A phenylalanine sits on a loop of an ABC transporter permease from Flavobacteriales, offering its ring to several side chains of a 116-residue nanobody. Around it lies the site for this series of nanobody variants.

The target sequence, which may be one domain of the protein: MLINKENITSIIPQRAPFVMIDHLLAADETGFRTEFKIASDNLFLENTVLSESALIENIAQTCAAGFGYLNSLEEGGEPKLGFIGAVTQVQVEQAAKENDLIETSVQVLSTFDTIHLVEGTARSNGKVLLTCQMKIVLA

The starting binder: EVQLVESGGGLVQPGRSLTLSCAASGFTVSGYQMGWYRQAPGKQRELVAAIYLGVTYYADSVKGRFTISRDNAKNSIYLQMNSLRPEDTALYYCAAEPRFEPKSYWGQGTQVTVSS

In silico complex, binder last:
Amino acid sequence: MLINKENITSIIPQRAPFVMIDHLLAADETGFRTEFKIASDNLFLENTVLSESALIENIAQTCAAGFGYLNSLEEGGEPKLGFIGAVTQVQVEQAAKENDLIETSVQVLSTFDTIHLVEGTARSNGKVLLTCQMKIVLA
Amino acid sequence: EVQLVESGGGLVQPGRSLTLSCAASGFTVSGYQMGWYRQAPGKQRELVAAIYLGVTYYADSVKGRFTISRDNAKNSIYLQMNSLRPEDTALYYCAAEPRFEPKSYWGQGTQVTVSS
């Protein structure tokens, strides 16, 4: 475990009540892994089910945590302003539910200048819930 | 450069309404966690309302009276404040949480005074 729940907001910009990751488990130049327990009071739940967009947000916050962590290892590493330029190839296999443990992996597919192409996969109990690709611009 | 500019504050009588506006520049509000905070004299700043990805949050003290909204075309958020009470008197701030930067951006605030 690289960053625990108590410190996760040191490397991502999201704050309560919209934080969608608990722990950063691993991060390097090739990828990131996080986990997140869906509490019953999570604002993204609709009738005990997370929407597709909530899982995409979990993947996005995983990217923010991973890049934020790597940036924090650099001397004088100031946070960079970033945004998602595209979300593509979204494939939904299964909905996530209240009390599920979401295990998310992100693979960095390529980096060109300030643009990072990644592929994110959210899983629960070994089953894929959603995959997508993202183009992330870190200026 | 990220900037947030609040407007719409003023002096109003209890029971009346105000709409606060926050114009953003340097980023697109639709992708950011946006919030309204307030700070009364001698009190800690508190989150009043927030919006992120179409999901809204309200503090218990304002539920049913205040409504946050977002206008992506104007790159702005709003706070509709109905049934104002003297305890709503405060300096109201707009705040933004960037997507990949663990830093909050704040406006200068707009004063709301609810006086009998």
């Amino acid at each position: 475990m690289l960053i625990n729940k108590e410190n996760i907001t040191s490397i991502i910009p999201q704050r309560a009540p919209f934080v969608m990751i608990d722990h950063l488990l691993a991060a390097d130049e090739t990828g990131f892994r996080t986990e997140f327990k869906i509490a019953s009071d999570n604002l993204f739940l609709e009738n005990t089910v997370l929407s597709e967009s909530a899982l995409i947000e979990n993947i996005a916050q995983t990217c923010a945590a991973g890049f934020g962590y790597l940036n924090s290892l650099e001397e004088g590493g100031e946070p960079k302003l970033g945004f998602i330029g595209a979300v593509t190839q979204v494939q939904v296999e299964q909905a996530a539910k209240e009390n599920d443990l979401i295990e998310t992996s992100v693979q960095v597919l390529s980096t060109f200048d300030t643009i990072h192409l990644v592929e994110g996969t959210a899983r629960s109990n070994g089953k894929v819930l959603l995959t997508c690709q993202m183009k992330i611009v870190l200026a | 450069e990220v900037q947030l500019v609040e407007s719409g504050g003023g002096l109003v009588q209890p029971g009346r309404s105000l709409t606060l506006s926050c114009a953003a520049s340097g980023f697109t509000v639709s992708g950011y966690q946006m919030g309204w905070y307030r700070q009364a004299p001698g009190k800690q700043r508190e989150l009043v309302a927030a919006i992120y990805l179409g999901v809204t949050y309200y503090a218990d003290s304002v539920k049913g009276r205040f409504t946050i909204s977002r206008d992506n075309a104007k790159n702005s958020i709003y706070l509709q404040m109905n049934s104002l009470r003297p305890e709503d008197t405060a300096l109201y701030y707009c705040a933004a949480e960037p997507r990949f930067e663990p830093k909050s951006y704040w406006g200068q605030g707009t004063q709301v005074t609810v006086s009998s």

That phenylalanine is target F18, which forms a hydrophobic patch with L43 and F44 against the binder's CDR2 loop. The binder's CDR3 reaches target Q14, the acidic E57 and a largely nonpolar pocket between helix and strands. Numbering runs sequentially along each chain and follows no antibody scheme.

Each trial is compared with the baseline, the best design so far. All structures and outcomes here are a model's predictions, not laboratory measurements.

## Trial 1: P98D/F100W

Problem: What does P98D/F100W do in CDR3?

Solution: It ranks lower. Binder P98 only grazes target P13, Q14 and L81, while binder F100 occupies the pocket of target C63, A64, G82, F83, I84, I136 and L138. The variant cannot be placed reliably. Tryptophan may crowd the pocket, or aspartate's charge may be unwelcome nearby.

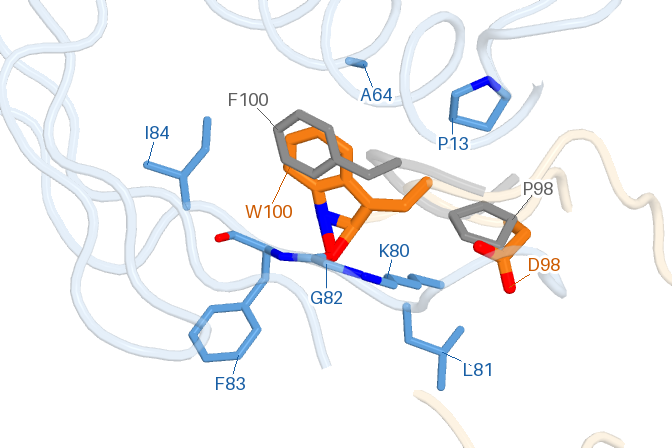
Binder changes P98D/F100W near target P13, A64, L81 and F83, with old side chains gray, new ones orange and target residues blue. Only one of the repeated predictions is pictured each time, with dashes for its possible hydrogen bonds; the text follows the consensus of the predictions, so the two can differ.

## Trial 2: T56Y/P102I

Problem: How does T56Y/P102I, spanning CDR2 and CDR3, fare?

Solution: Predicted affinity decreases. In the baseline, binder T56 brushes target L43, and binder P102 rests against target S10 and I11. The new contacts are uncertain, but removing proline's rigid ring could loosen CDR3.

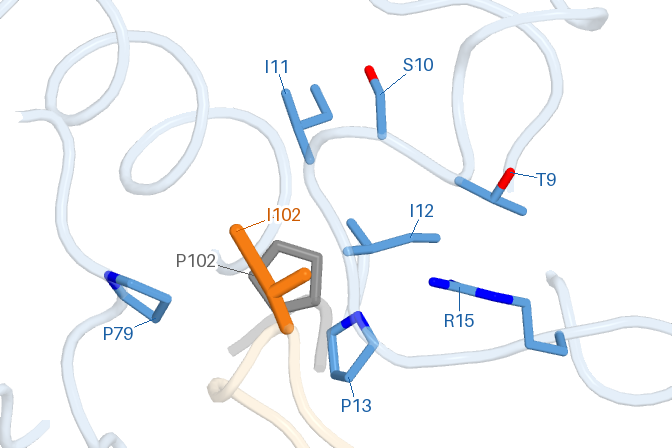
Binder change P102I beside target S10, I11 and I12.

## Trial 3: I51V/Y52I

Problem: What happens when I51V/Y52I shrinks neighboring CDR2 side chains?

Solution: The calculation disfavors it. Binder I51 hardly meets target F18, but binder Y52 lies against that ring and hydrogen-bonds to target Q14 and E57. No dependable arrangement emerges for the variant. A short, branched isoleucine may lack the reach needed at 52.

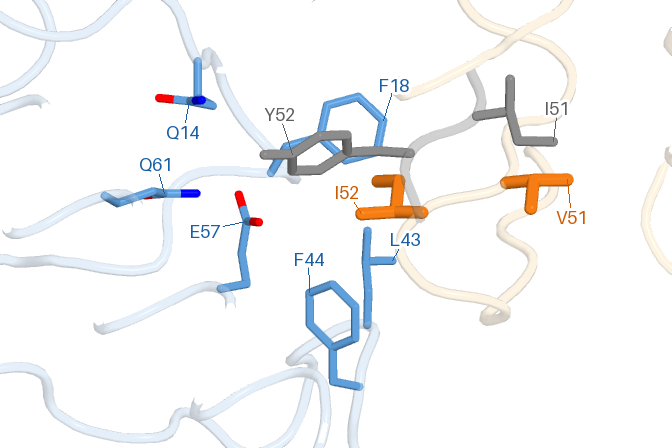
Binder changes I51V/Y52I with target Q14, F18 and E57.

## Trial 4: F100Y/P102G

Problem: How does CDR3 respond to F100Y/P102G?

Solution: The variant is predicted to bind worse, and its position is unresolved. Tyrosine would bring a hydroxyl into the target's nonpolar pocket, while glycine removes the ring that meets target S10 and I11 and frees the backbone. Either could be costly.

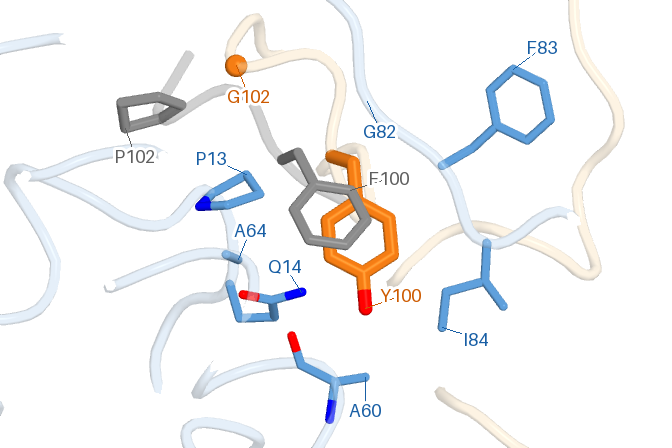
Binder changes F100Y/P102G with target P13, A64, F83 and I84.

## Trial 5: R99F/P102D

Problem: What follows when R99F/P102D makes CDR3 more negative?

Solution: It ranks lower, with no trustworthy placement. Binder R99 forms a salt bridge with target E57 and a backbone hydrogen bond to target Q14. Phenylalanine cannot keep the bridge, and aspartate at binder 102 seems a poor partner for target I11.

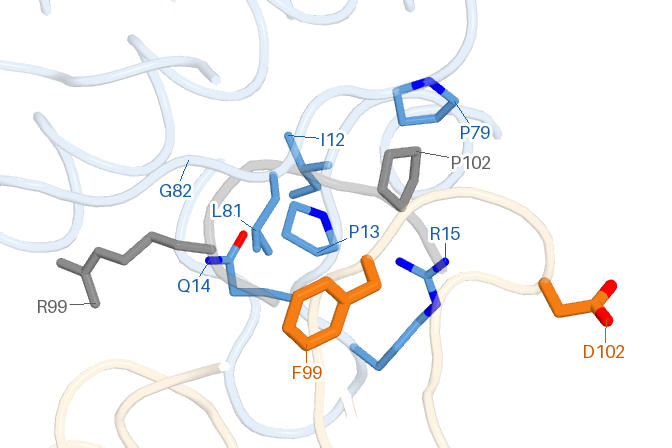
Binder changes R99F/P102D, laid onto the baseline's pose, near target P13, Q14 and R15.

## Trial 6: Y52R/V55L

Problem: Where does the CDR2 pair Y52R/V55L rank?

Solution: It ranks below the baseline. Arginine in place of binder Y52 could in principle pair with target E57, but no reliable structure shows this. Binder V55 nestles against target F18, L43 and F44, where leucine may be too long.

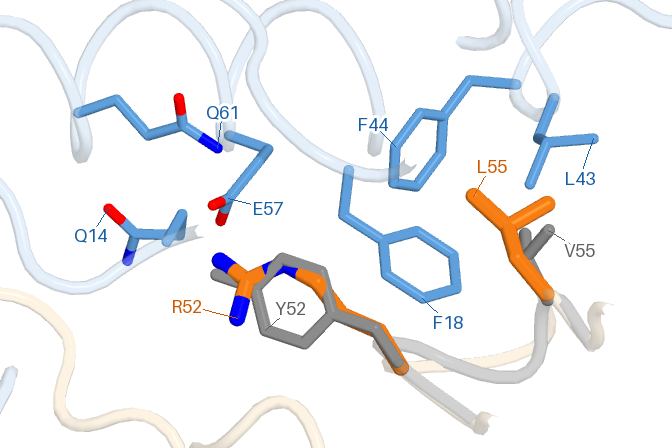
Binder changes Y52R/V55L, overlaid on the baseline's pose, with target F18, L43, F44 and E57.

## Trial 7: Q33F/V55F

Problem: What do the new CDR1 and CDR2 rings of Q33F/V55F do?

Solution: They are predicted to weaken binding. Binder Q33 touches target F18 and hydrogen-bonds to the backbone of target R15, a bond that phenylalanine's side chain cannot make. A ring at binder 55 may also overfill the patch, though the new geometry is unclear.

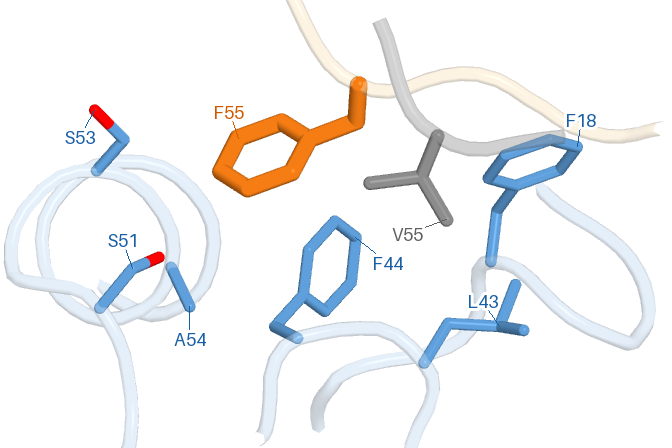
Binder change V55F facing target F18, L43 and F44.

## Trial 8: Y52M/P98I

Problem: How does Y52M/P98I, in CDR2 and CDR3, compare?

Solution: It ranks higher and becomes the baseline. Binder M52 gives up tyrosine's hydrogen bonds and lies against target F18, F44 and E57, while binder I98 only skims target P13 and L81. Elsewhere, binder E101 gains contact with target L81, and binder P102 gains a backbone hydrogen bond to target R15. Flexible methionine may suit the patch, or CDR3 may settle better; the pair shares the credit.

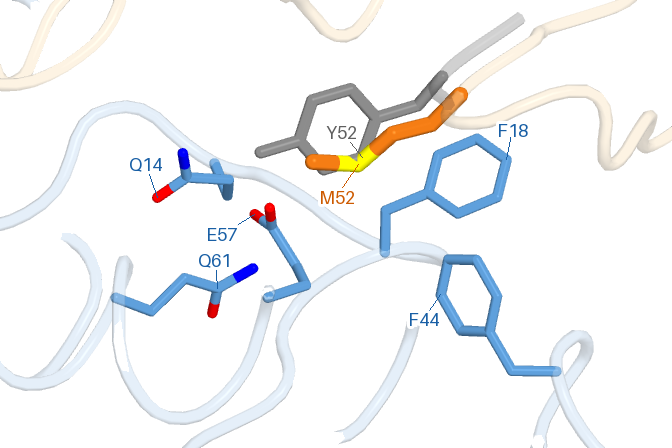
Binder change Y52M among target Q14, F18, F44 and E57.

## Trial 9: R99K

Problem: What is the effect of R99K, which exchanges one positive CDR3 residue for another?

Solution: Predicted affinity decreases sharply. In the baseline, binder R99 pairs with target E57 and leans on target I84, whereas the lysine variant finds no convincing fit. Charge alone appears insufficient: arginine's reach and flat, hydrogen-bonding tip probably matter.

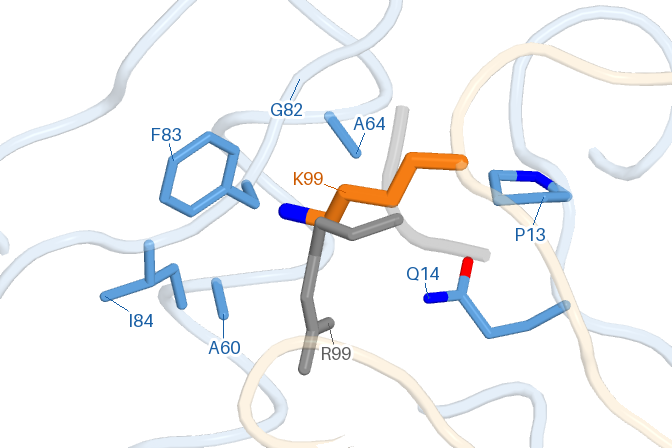
Binder change R99K near target Q14, A60 and I84.

## Trial 10: I51Y/V55I

Problem: What comes of enlarging CDR2 side chains with I51Y/V55I?

Solution: The calculation strongly disfavors it and leaves the complex ill-defined. Isoleucine adds just one carbon where binder V55 meets the target's hydrophobic patch. Binder I51 scarcely reaches target F18, so tyrosine there might instead disturb the nanobody's own packing.

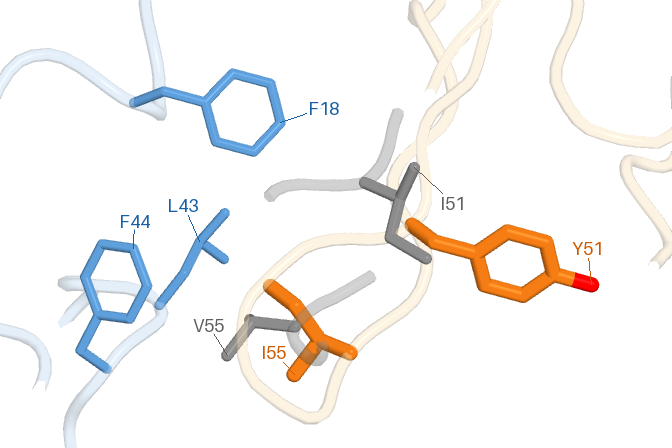
Binder changes I51Y/V55I beside target F18, L43 and F44.

## Trial 11: Y32Q/V55Y

Problem: What if Y32Q/V55Y removes a tyrosine from CDR1 and adds one to CDR2?

Solution: The design is predicted to bind worse. Binder Y32 has only a glancing contact with target F83, while binder V55 sits against the patch. Bulk at 55 is a plausible cause, but without a reliable structure either change could be responsible.

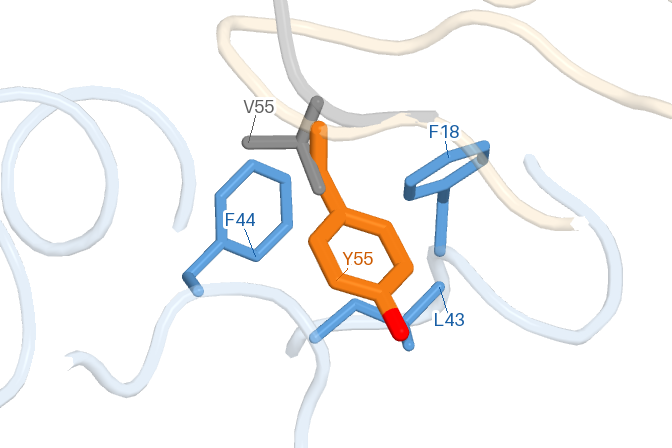
Binder change V55Y, laid onto the baseline's pose, with target F18, L43 and F44.

## Trial 12: E97Y/I98P

Problem: How does E97Y/I98P, adding a ring and restoring a proline in CDR3, fare?

Solution: Predicted affinity increases, and the baseline now carries Y52M/E97Y. Binder Y97 contacts target P13 and R15, as glutamate does before the change. Binder P98 and R99 both gain backbone hydrogen bonds to target Q14, and binder Q33 now presses against target R15. The contacts gained by binder E101 and P102 in trial 8 disappear. Together, ring and proline may seat CDR3 better along the target loop.

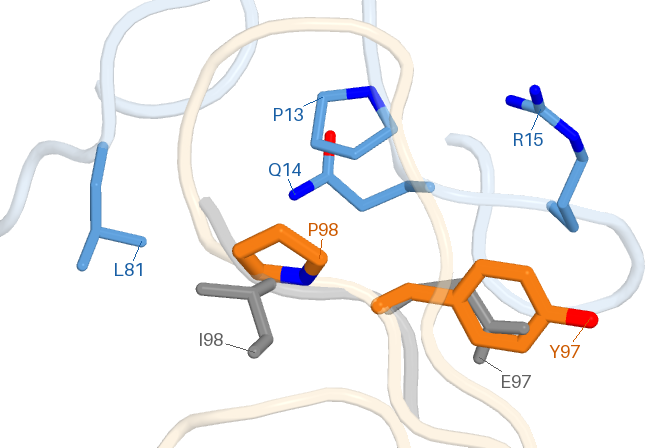
Binder changes E97Y/I98P with target P13, Q14, R15 and L81.

## Trial 13: V55M/Y97I

Problem: What does V55M/Y97I do across CDR2 and CDR3?

Solution: It ranks far lower, and its contacts cannot be read with confidence. Isoleucine removes the broad face that binder Y97 offers target P13 and R15. Methionine may also need more room than valine beside target F18, L43 and F44.

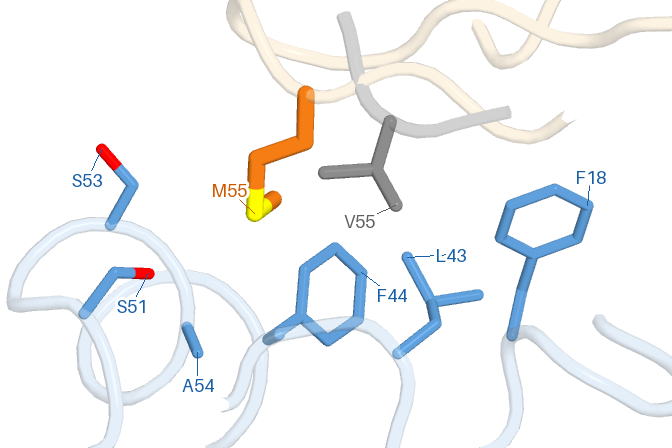
Binder change V55M near target F18, L43 and F44.

## Trial 14: F100M

Problem: What happens when F100M trades a CDR3 ring for a flexible chain?

Solution: It is predicted to weaken binding. Binder M100 stays in the pocket and adds a backbone-to-backbone hydrogen bond with target G82, but no longer reaches target I84 or L138. Binder P98 also loses its bond to target Q14, and binder E101 its contact with target K80. Phenylalanine seems to fill this space more completely.

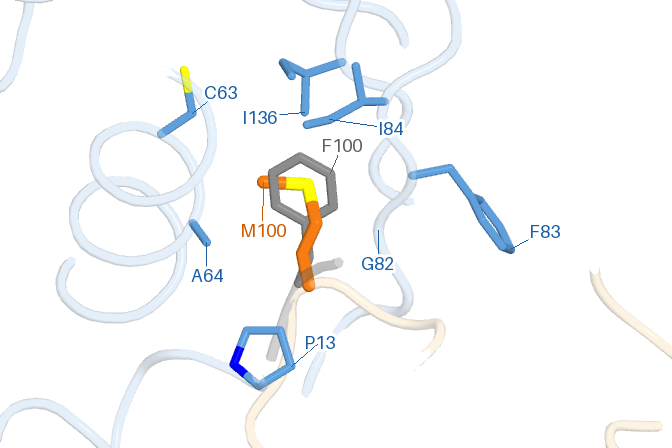
Binder change F100M among target C63, A64, G82, I84 and I136.

## Trial 15: Q33W/M52T

Problem: Where does Q33W/M52T, in CDR1 and CDR2, land?

Solution: It is predicted to bind much worse, with no settled orientation. Tryptophan is probably too bulky to copy binder Q33's bond to the target R15 backbone. Threonine may fall short of target F18 and E57, which binder M52 reaches.

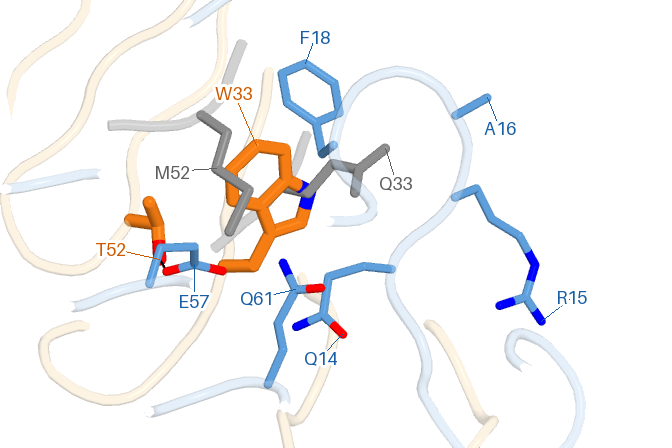
Binder changes Q33W/M52T with target R15, F18 and E57.

## Trial 16: I51L/F100L

Problem: How do the CDR2 and CDR3 leucines of I51L/F100L compare?

Solution: They are heavily disfavored by the calculation, which yields no credible complex. Leucine at binder 100 likely underfills the target pocket. The change at binder 51, a position only just touching target F18, may contribute too.

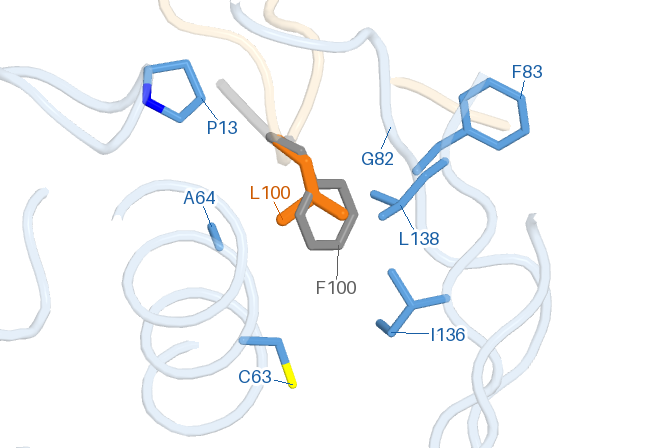
Binder change F100L with target C63, F83, I136 and L138.

## Trial 17: Y57R/R99T

Problem: What if Y57R/R99T shifts an arginine from CDR3 to CDR2?

Solution: Predicted affinity decreases steeply, and the binder's placement becomes doubtful. Threonine cannot replace binder R99's salt bridge to target E57. The binder also loses the Y57 ring that covers target P17 and L43, a nonpolar surface unlikely to welcome a charge.

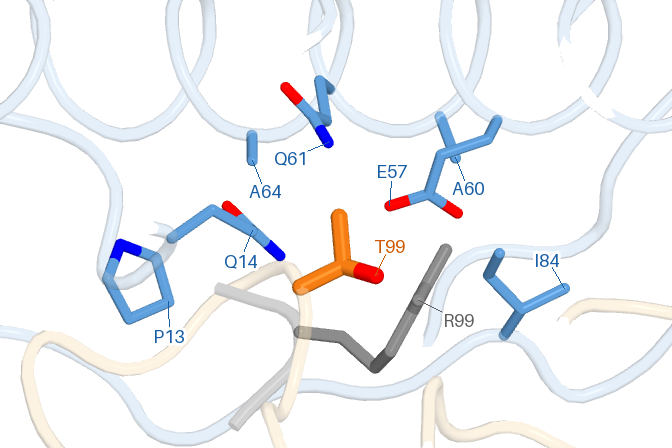
Binder change R99T near target Q14, E57 and I84.

## Trial 18: Y32W

Problem: What does the larger CDR1 ring of Y32W do?

Solution: It is predicted to strengthen binding greatly and is carried forward. Where binder Y32 merely grazes target L81 and G82, W32 rests against L81. Binder F27 joins it there and binder M52 gains contact with target Q14, although binder P102 leaves target S10. Tryptophan's broader surface plausibly builds a hydrophobic cluster around the target leucine.

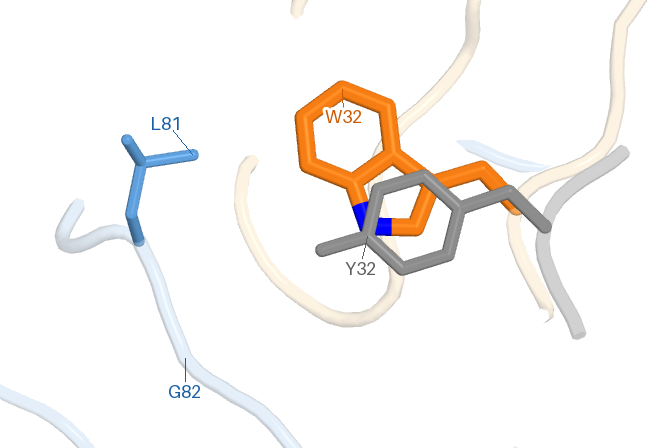
Binder change Y32W beside target L81 and G82.

## What the target wants

The best design overall carries Y32W/Y52M/E97Y. It ranks far higher than the start, and its interface is predicted with confidence.

Its sequence: EVQLVESGGGLVQPGRSLTLSCAASGFTVSGWQMGWYRQAPGKQRELVAAIMLGVTYYADSVKGRFTISRDNAKNSIYLQMNSLRPEDTALYYCAAYPRFEPKSYWGQGTQVTVSS

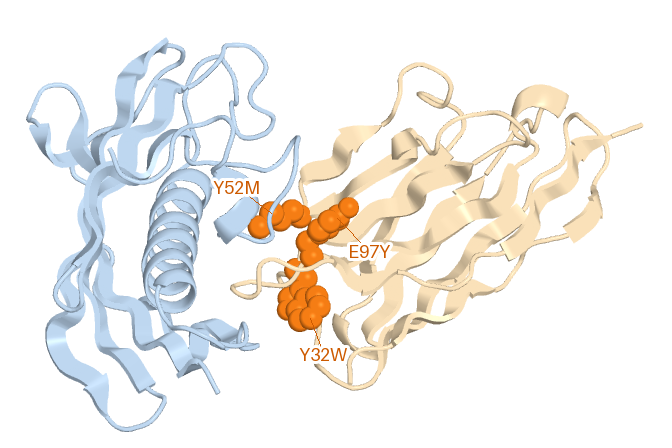
The whole final complex, with the target pale blue, the binder pale orange and the Y32W/Y52M/E97Y side chains as orange spheres.

The clearest preferences come from single changes. The predictions favor tryptophan at binder 32 against target L81, arginine at binder 99 to pair with target E57, and phenylalanine at binder 100 to fill the nonpolar pocket. Even lysine at 99 or methionine at 100 is disfavored.

Paired changes give more tentative advice. Along target P13 to R15, the predictions favor binder Q33 and P98 for hydrogen bonding and Y97 for its flat surface. Around target F18, they favor a long, flexible methionine at binder 52, a compact valine at 55 and an aromatic Y57. Binder P102 supplies a rigid contact with target I11.

The variants to avoid, by these calculations, enlarge binder 55, put a short branched or charged residue at 52, place a ring at 33, or replace I51 or P102, though none of those changes is tested alone. Extra bulk appears useful where it closes a gap, as beside target L81, and risky where the modelled fit is already close.